# Side-chain changes in a minibinder against ABC-three component system middle component 6

## The starting design

The starting design was a 68-residue, three-helix minibinder modelled against ABC-three component system middle component 6 from Gammaproteobacteria.

Target sequence, possibly a single domain: MITIDSDPVLNPVNIGAHILNFMSKEEDENITLEVLYHYISKELDVSYEVFTCALDWLYVIEAINMDDDGMISYASK

Starting binder: MDRLVRAMKELLKETLGFSEEDAEELAEAHRRLMEEAMREGPKSEKGKLKAARRIAIEFRKIVKAYMQ

Modelled complex:
């Protein structure tokens, strides 16, 4: 069960969900980490550290893939 | 940073089923990786994002070792 804390600054699950939602619209294309960060930071006003936490979690659970060039893709299937 | 550690701990418990103790250890390990990258990392935003990719790779290796 995922518990979402009401504190917006410490809510990486919400940020991770926004990342996945954005990437689901781009699922046929890779995006750069820079593009993703700029989009998410603008939409949610989040710091680099909070973004990194959410990103790392998504990578650990294999929801996203990263290549050697820093391109991010949705890990469908 | 303490709030981020708690959030990562809870995410690891809820999504990967780690015990409180293991999730705490993993969340602390993640914090250390981030702190080291910020201290010694490049100053440009692009360079910081490349360090974030490296942190993600290293952290997943650590987590997978706990899962095996």
């Amino acid at each position: 069960m995922i518990t979402i804390d009401s504190d917006p600054v410490l809510n990486p699950v919400n940020i991770g969900a926004h990342i996945l939602n954005f990437m689901s619209k781009e699922e046929d294309e890779n995006i750069t980490l820079e593009v993703l960060y700029h989009y998410i930071s603008k939409e949610l006003d989040v710091s680099y550290e909070v973004f990194t936490c959410a990103l790392d979690w998504l990578y650990v659970i294999e929801a996203i893939n990263m290549d050697d060039d820093g391109m991010i893709s949705y890990a469908s299937k | 940073m303490d709030r981020l550690v708690r959030a990562m701990k809870e995410l690891l418990k809820e999504t990967l089923g780690f015990s409180e103790e293991d999730a705490e250890e993993l969340a602390e390990a993640h914090r250390r990786l981030m702190e080291e990258a910020m201290r010694e990392g490049p100053k440009s935003e692009k360079g910081k994002l490349k360090a974030a990719r490296r942190i993600a790779i290293e952290f997943r290796k650590i987590v997978k070792a706990y899962m095996q």

All structures and outcomes came from computation, and none was measured. Target residues are labelled as such; all others belong to the binder.

Helix 1 laid Ala7, Met8 and Leu11 over a patch formed by target Pro12, Val13, Cys53 and Trp57. Helix 2 hydrogen-bonded to target Asp56 through His30. Helix 3 ran from target Tyr37 and Tyr48 to target Tyr59 and Val60, with salt bridges from Arg53 to target Asp68 and from Lys64 to target Glu62.

Each candidate added several changes to the template, the best design so far, so each outcome belonged to the whole set.

## Helix 3 and the neighbouring helices

Our calculations indicated that Leu11 to Tyr, Leu49 to Ile, Arg53 to Glu and Ile57 to Val strongly disfavored complex formation. The binder could not be placed reliably. Tyr11 may have crowded its patch, or Glu53 may have repelled target Asp68.

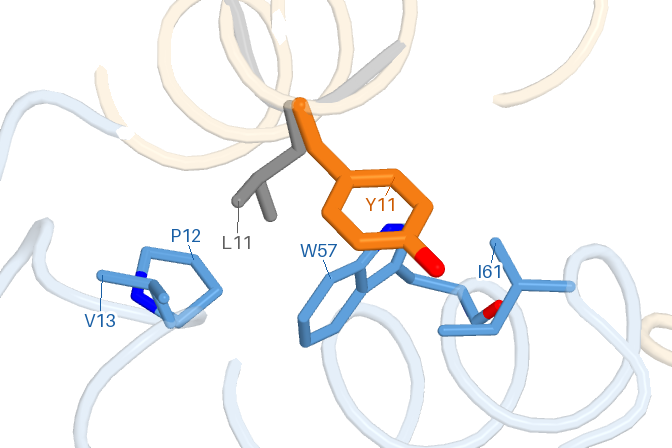
Leu11 to Tyr on the template's pose, with the old side chain gray, the new one orange, and target Pro12, Val13 and Trp57 blue. Dashes in these pictures mark polar contacts in a single prediction; the text counts only contacts that most of the models share.

When Leu16 to Asp, Glu45 to Gln and Leu49 to Phe were introduced, predicted binding was much looser. Phe49 kept leucine's partners, but Asp16 left target Ile61, Gln45 lost the hydrogen bond to target His38, and the binder shifted. A carboxylate plausibly suited the nonpolar site of Leu16 poorly.

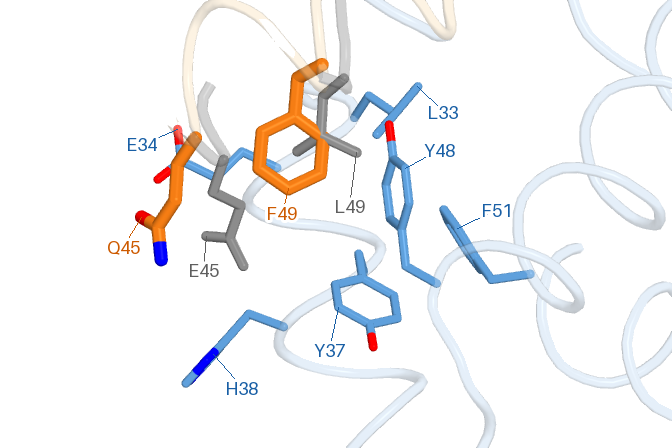
Leu49 to Phe and Glu45 to Gln beside target Glu34, Tyr37, His38 and Tyr48.

The candidate with Thr15 to Ile, Arg53 to Leu, Ile57 to Val and Arg60 to Lys looked like a wash in the predictions. Hydrogen bonds to target Trp57, Tyr59 and Asp67 disappeared, as did the salt bridge to target Asp68. In possible compensation, Leu53 lay against target Met66 and Gly70, and Lys60 paired with target Glu62.

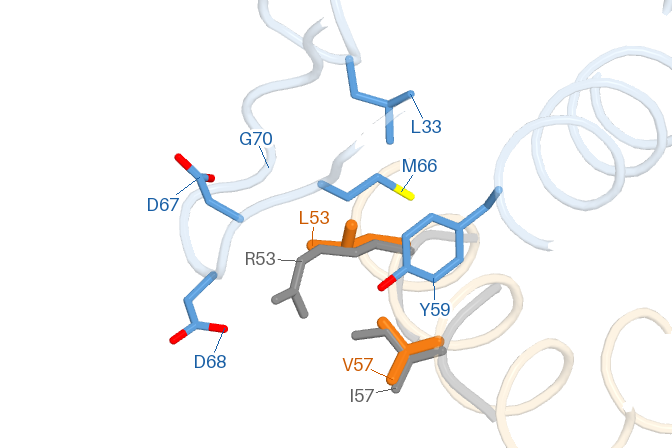
Arg53 to Leu and Ile57 to Val near target Tyr59, Met66, Asp68 and Gly70.

By our calculations, Glu14 to Leu, Leu49 to Ala and Ala52 to Lys were together neutral toward complex formation. Position 14 stayed off the interface. Ala49 gave up leucine's packing, while Lys52 spanned target Leu33, Tyr48 and Thr52, perhaps covering some of the vacated surface with its long chain.

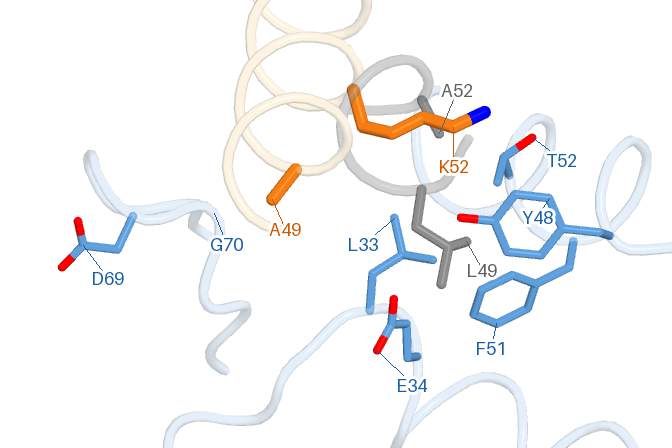
Ala52 to Lys and Leu49 to Ala near target Leu33, Tyr48 and Thr52.

With Arg6 to Gln, Ile55 to Val and Arg60 to Asn introduced, predicted binding held steady. The first two positions had little or no target contact. Asn60 still rested on target Tyr59 and Val60 without arginine's hydrogen bonds, suggesting that those bonds were dispensable.

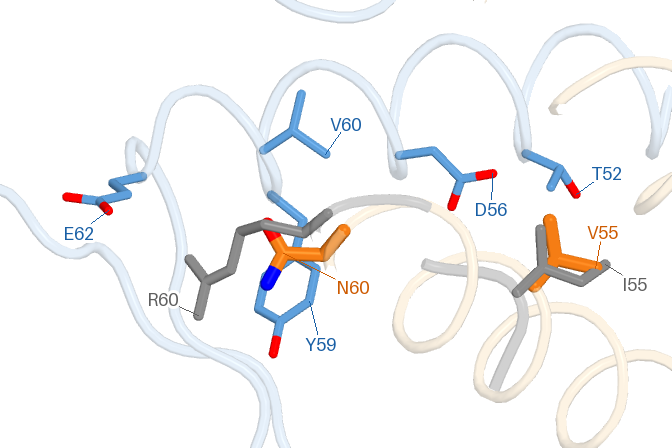
Arg60 to Asn and Ile55 to Val near target Asp56, Tyr59 and Val60.

## The target's central helix and its flanks

The candidate carrying His30 to Asn, Met34 to Tyr and Arg60 to Lys looked like an improvement in the predictions and became the template. Asn30 preserved the hydrogen bond to target Asp56, Tyr34 extended its packing to target Tyr48, and Lys60 traded hydrogen bonds to target Tyr59 for a salt bridge with target Glu62. Lys60 had also appeared in a neutral candidate, so that bridge could not take sole credit.

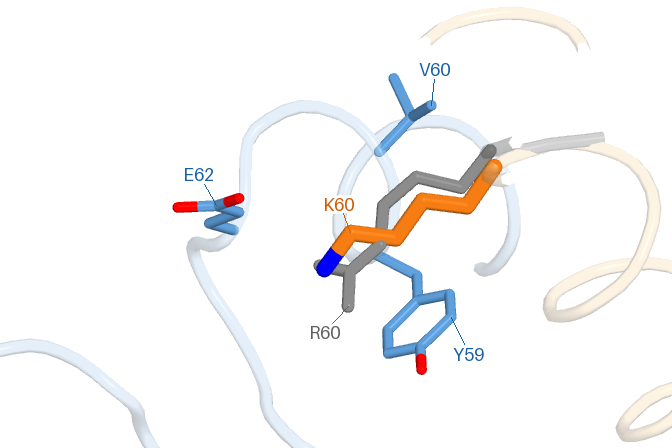
Arg60 to Lys beside target Tyr59, Val60 and Glu62.

Our calculations indicated that Leu49 to Phe, Arg53 to Gln and Ile57 to Leu had little effect on complex formation. Phe49 added target Tyr48, and Leu57 stayed on target Tyr59. Gln53 lost the salt bridge but touched target Met66 and hydrogen-bonded to the backbone of target Asp67 and Asp68, so this acidic loop apparently did not require a positive partner.

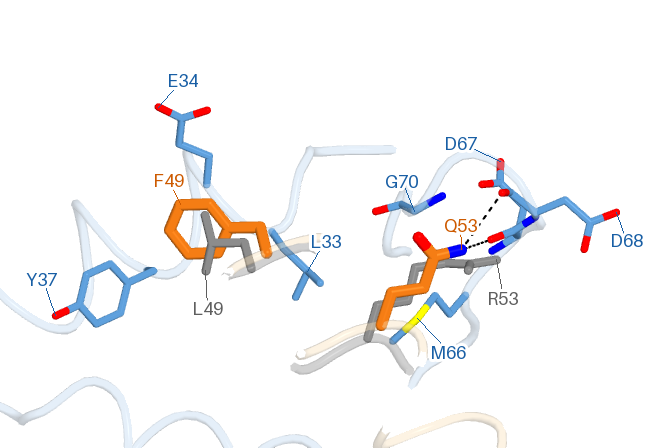
Arg53 to Gln and Leu49 to Phe near target Leu33, Tyr37, Met66 and Asp68.

Introducing Arg3 to Glu, Leu11 to Ala and Tyr34 to Met left predicted binding about the same. Glu3 sat near the similarly charged target Asp7, Ala11 lost target Val13, and Met34 exchanged target Tyr48 and Glu49 for target Cys53. New packing of Leu12 and Leu16 against target Trp57 may have offset these costs.

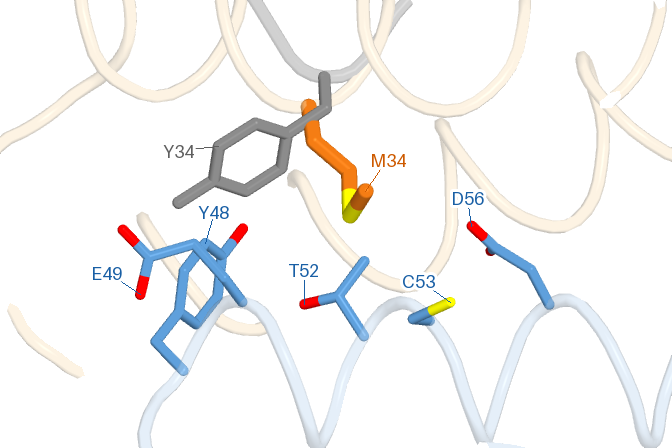
Tyr34 to Met near target Tyr48, Glu49, Thr52 and Cys53.

The candidate with Ala7 to Val, Leu12 to Tyr and Lys60 to Thr was predicted to be a large step backward. No dependable complex emerged, so contacts could not explain the result. Threonine could not have kept the salt bridge to target Glu62, although the earlier candidate with Asn60 had managed without one.

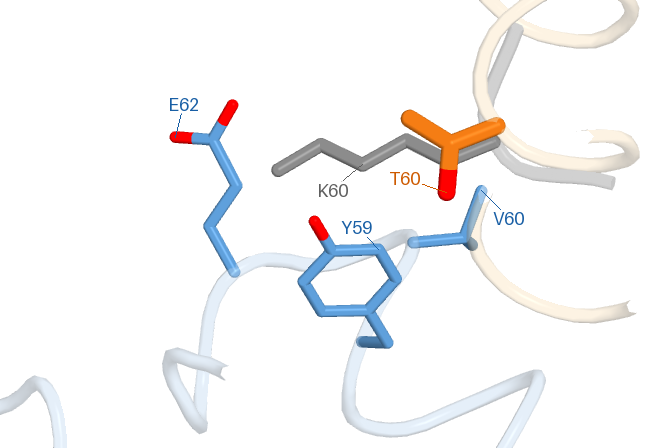
Lys60 to Thr on the template's pose, beside target Tyr59, Val60 and Glu62.

Our calculations indicated that Ala7 to Leu, Glu45 to Ser, Lys48 to Ile and Lys64 to Met disfavored complex formation. Leu7 reached target Cys53, but helix 3 lost its hydrogen bonds to target His38 and Tyr48 and the salt bridge from Lys64 to target Glu62. These losses, with reduced packing on target Tyr48, may have outweighed the added contact.

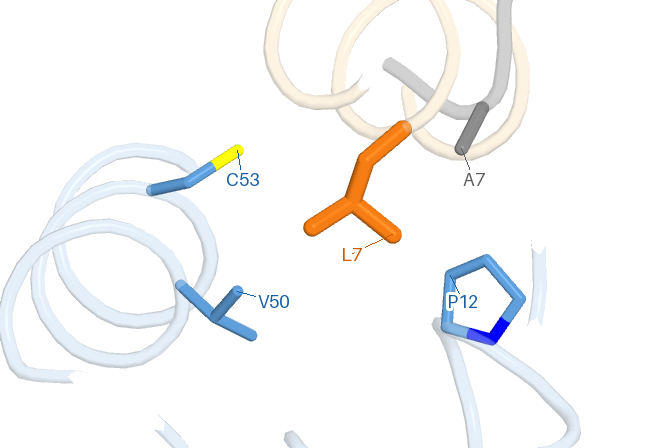
Ala7 to Leu near target Pro12, Val50 and Cys53.

## The patches around target Met66 and Trp57

When Leu12 to Met, Ala52 to Val, Arg53 to Leu and Glu58 to Lys were introduced, predicted binding was tighter, and this candidate became the template. Val52 engaged target Leu33, Phe51 and Thr52, while Leu53 left target Asp67 and Asp68 for target Met66 and Gly70. Met12 only grazed the target, and Lys58 made no lasting contact. Leu53 had earlier been part of a neutral set, so the gain may have reflected the two neighbouring aliphatic side chains covering this largely nonpolar patch together.

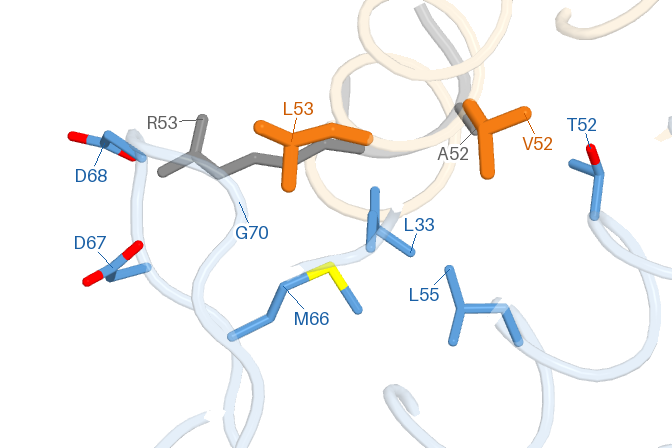
Arg53 to Leu and Ala52 to Val near target Leu33, Thr52, Met66 and Gly70.

The candidate with Ala7 to His, Met8 to Phe and Lys50 to Glu looked like an improvement in the predictions and was carried forward as the template. His7 added target Asn11 while retaining target Pro12. Where Met8 had touched only target Cys53, Phe8 also reached target Asp56 and Trp57, plausibly because its broad ring filled the surface better. Position 50 remained outside the interface.

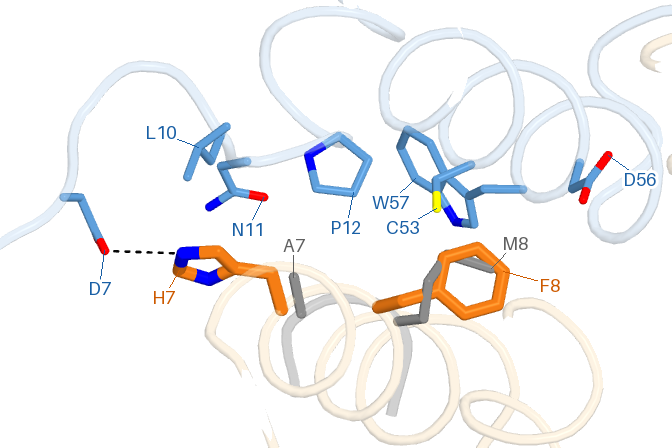
Ala7 to His and Met8 to Phe near target Asn11, Pro12, Cys53 and Trp57.

By our calculations, Phe8 to Thr, Tyr34 to Gln, Leu49 to Asp and Leu53 to Trp strongly disfavored complex formation. The binder's placement was uncertain. Possible causes included the removal of two aromatic rings, a new negative charge near target Glu34, and crowding at target Met66.

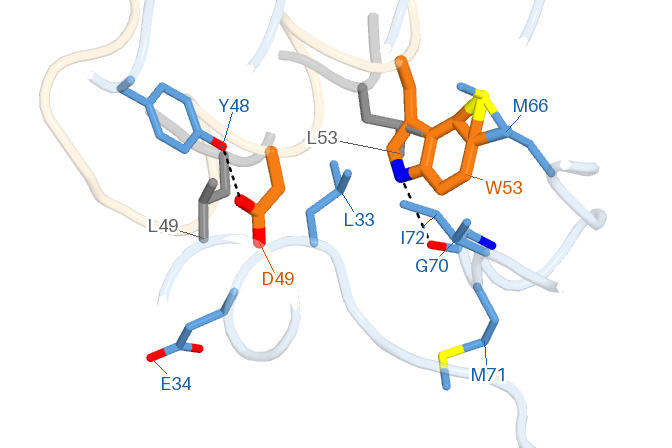
Leu53 to Trp and Leu49 to Asp on the template's pose, near target Leu33, Glu34, Met66 and Gly70.

With Leu4 to Tyr, Phe8 to Ala and Leu53 to Phe introduced, predicted binding was much looser, and no reliable arrangement was found. Ala8 presumably left a gap over target Cys53 and Trp57, while the new rings may have been too bulky for sites that had held leucine.

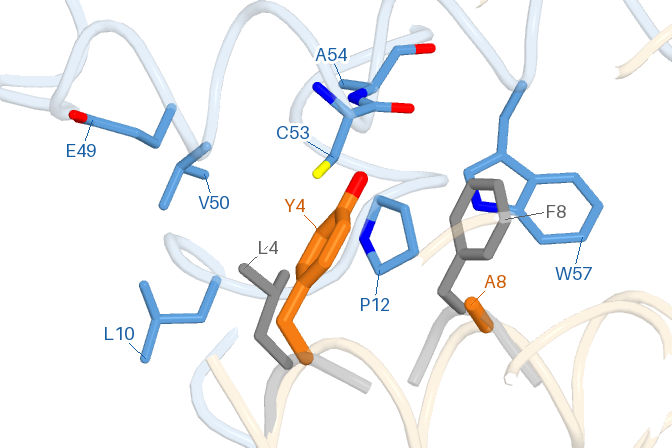
Leu4 to Tyr and Phe8 to Ala on the template's pose, near target Pro12, Val50, Cys53 and Trp57.

## Contacts near target Tyr48, Val60 and Glu62

The candidate with Lys48 to Pro, Leu53 to Met and Lys64 to Leu looked like a large step backward in the predictions. Met53 added target Leu33, but Leu64 lost the salt bridge to target Glu62. Pro48 still touched target Tyr48, although proline, which lacks a backbone amide hydrogen, may have disturbed helix 3.

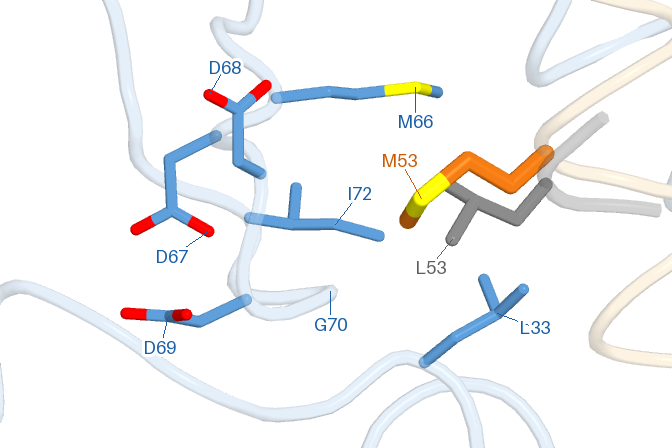
Leu53 to Met near target Leu33, Met66 and Gly70.

Our calculations indicated that Leu16 to Ala, Arg31 to Asn and Phe59 to Tyr strongly disfavored complex formation. Ala16 scarcely reached target Val60 and Ile61, Asn31 lost the salt bridge to target Glu49, and Tyr59 kept phenylalanine's partners. Both candidates that replaced Leu16 had fared far worse, which suggested, without isolating it, a role for its nonpolar packing.

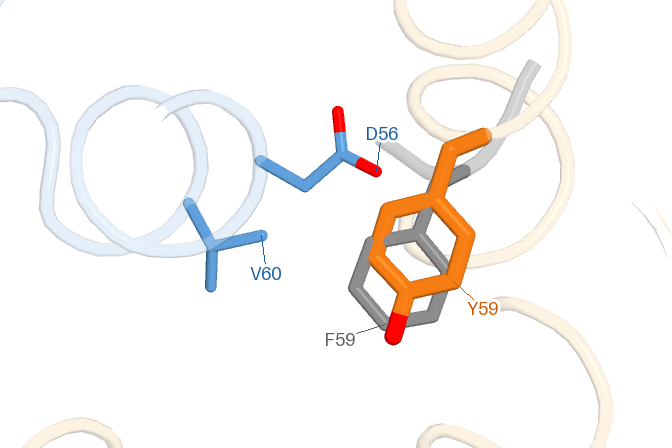
Phe59 to Tyr beside target Asp56 and Val60.

## The whole interface

The best design was predicted to be far better than the start. It carried Ala7 to His, Met8 to Phe, Leu12 to Met, His30 to Asn, Met34 to Tyr, Lys50 to Glu, Ala52 to Val, Arg53 to Leu, Glu58 to Lys and Arg60 to Lys.

Final binder: MDRLVRHFKELMKETLGFSEEDAEELAEANRRLYEEAMREGPKSEKGKLEAVLRIAIKFKKIVKAYMQ

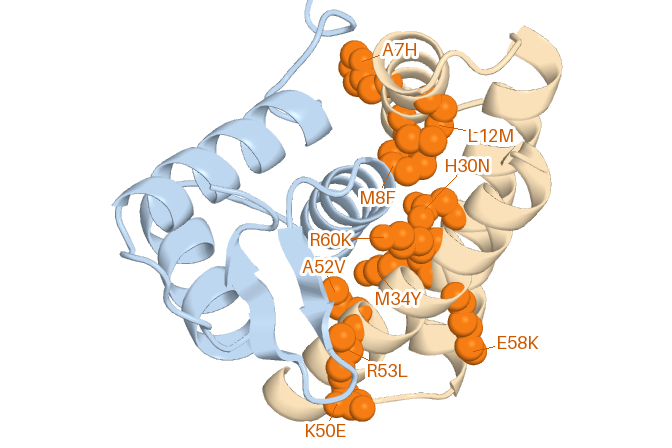
The final complex, with the target pale blue, the binder pale orange and side chains that differ from the start as orange spheres.

The predictions favored broad nonpolar coverage with polar contacts at its edges. On helix 1, this meant Leu4, His7, an aromatic Phe8 and Leu11 over target Pro12, Cys53 and Trp57, with Leu16 against target Val60 and Ile61. On helix 2, it meant a hydrogen-bond partner for target Asp56 at position 30, Arg31 opposite target Glu49, and Tyr34 on target Tyr48. On helix 3, it meant the aliphatic Val52 and Leu53 between target Leu33 and Met66, with Lys60 and Lys64 paired to target Glu62.

Positions 49 and 57 accepted several side chains in neutral candidates. The predictions disfavored sets that replaced Phe8 with a small residue, shortened or charged Leu16, removed Lys48 and Lys64 together, or put an acidic or aromatic side chain at position 53. None of these changes was tested alone.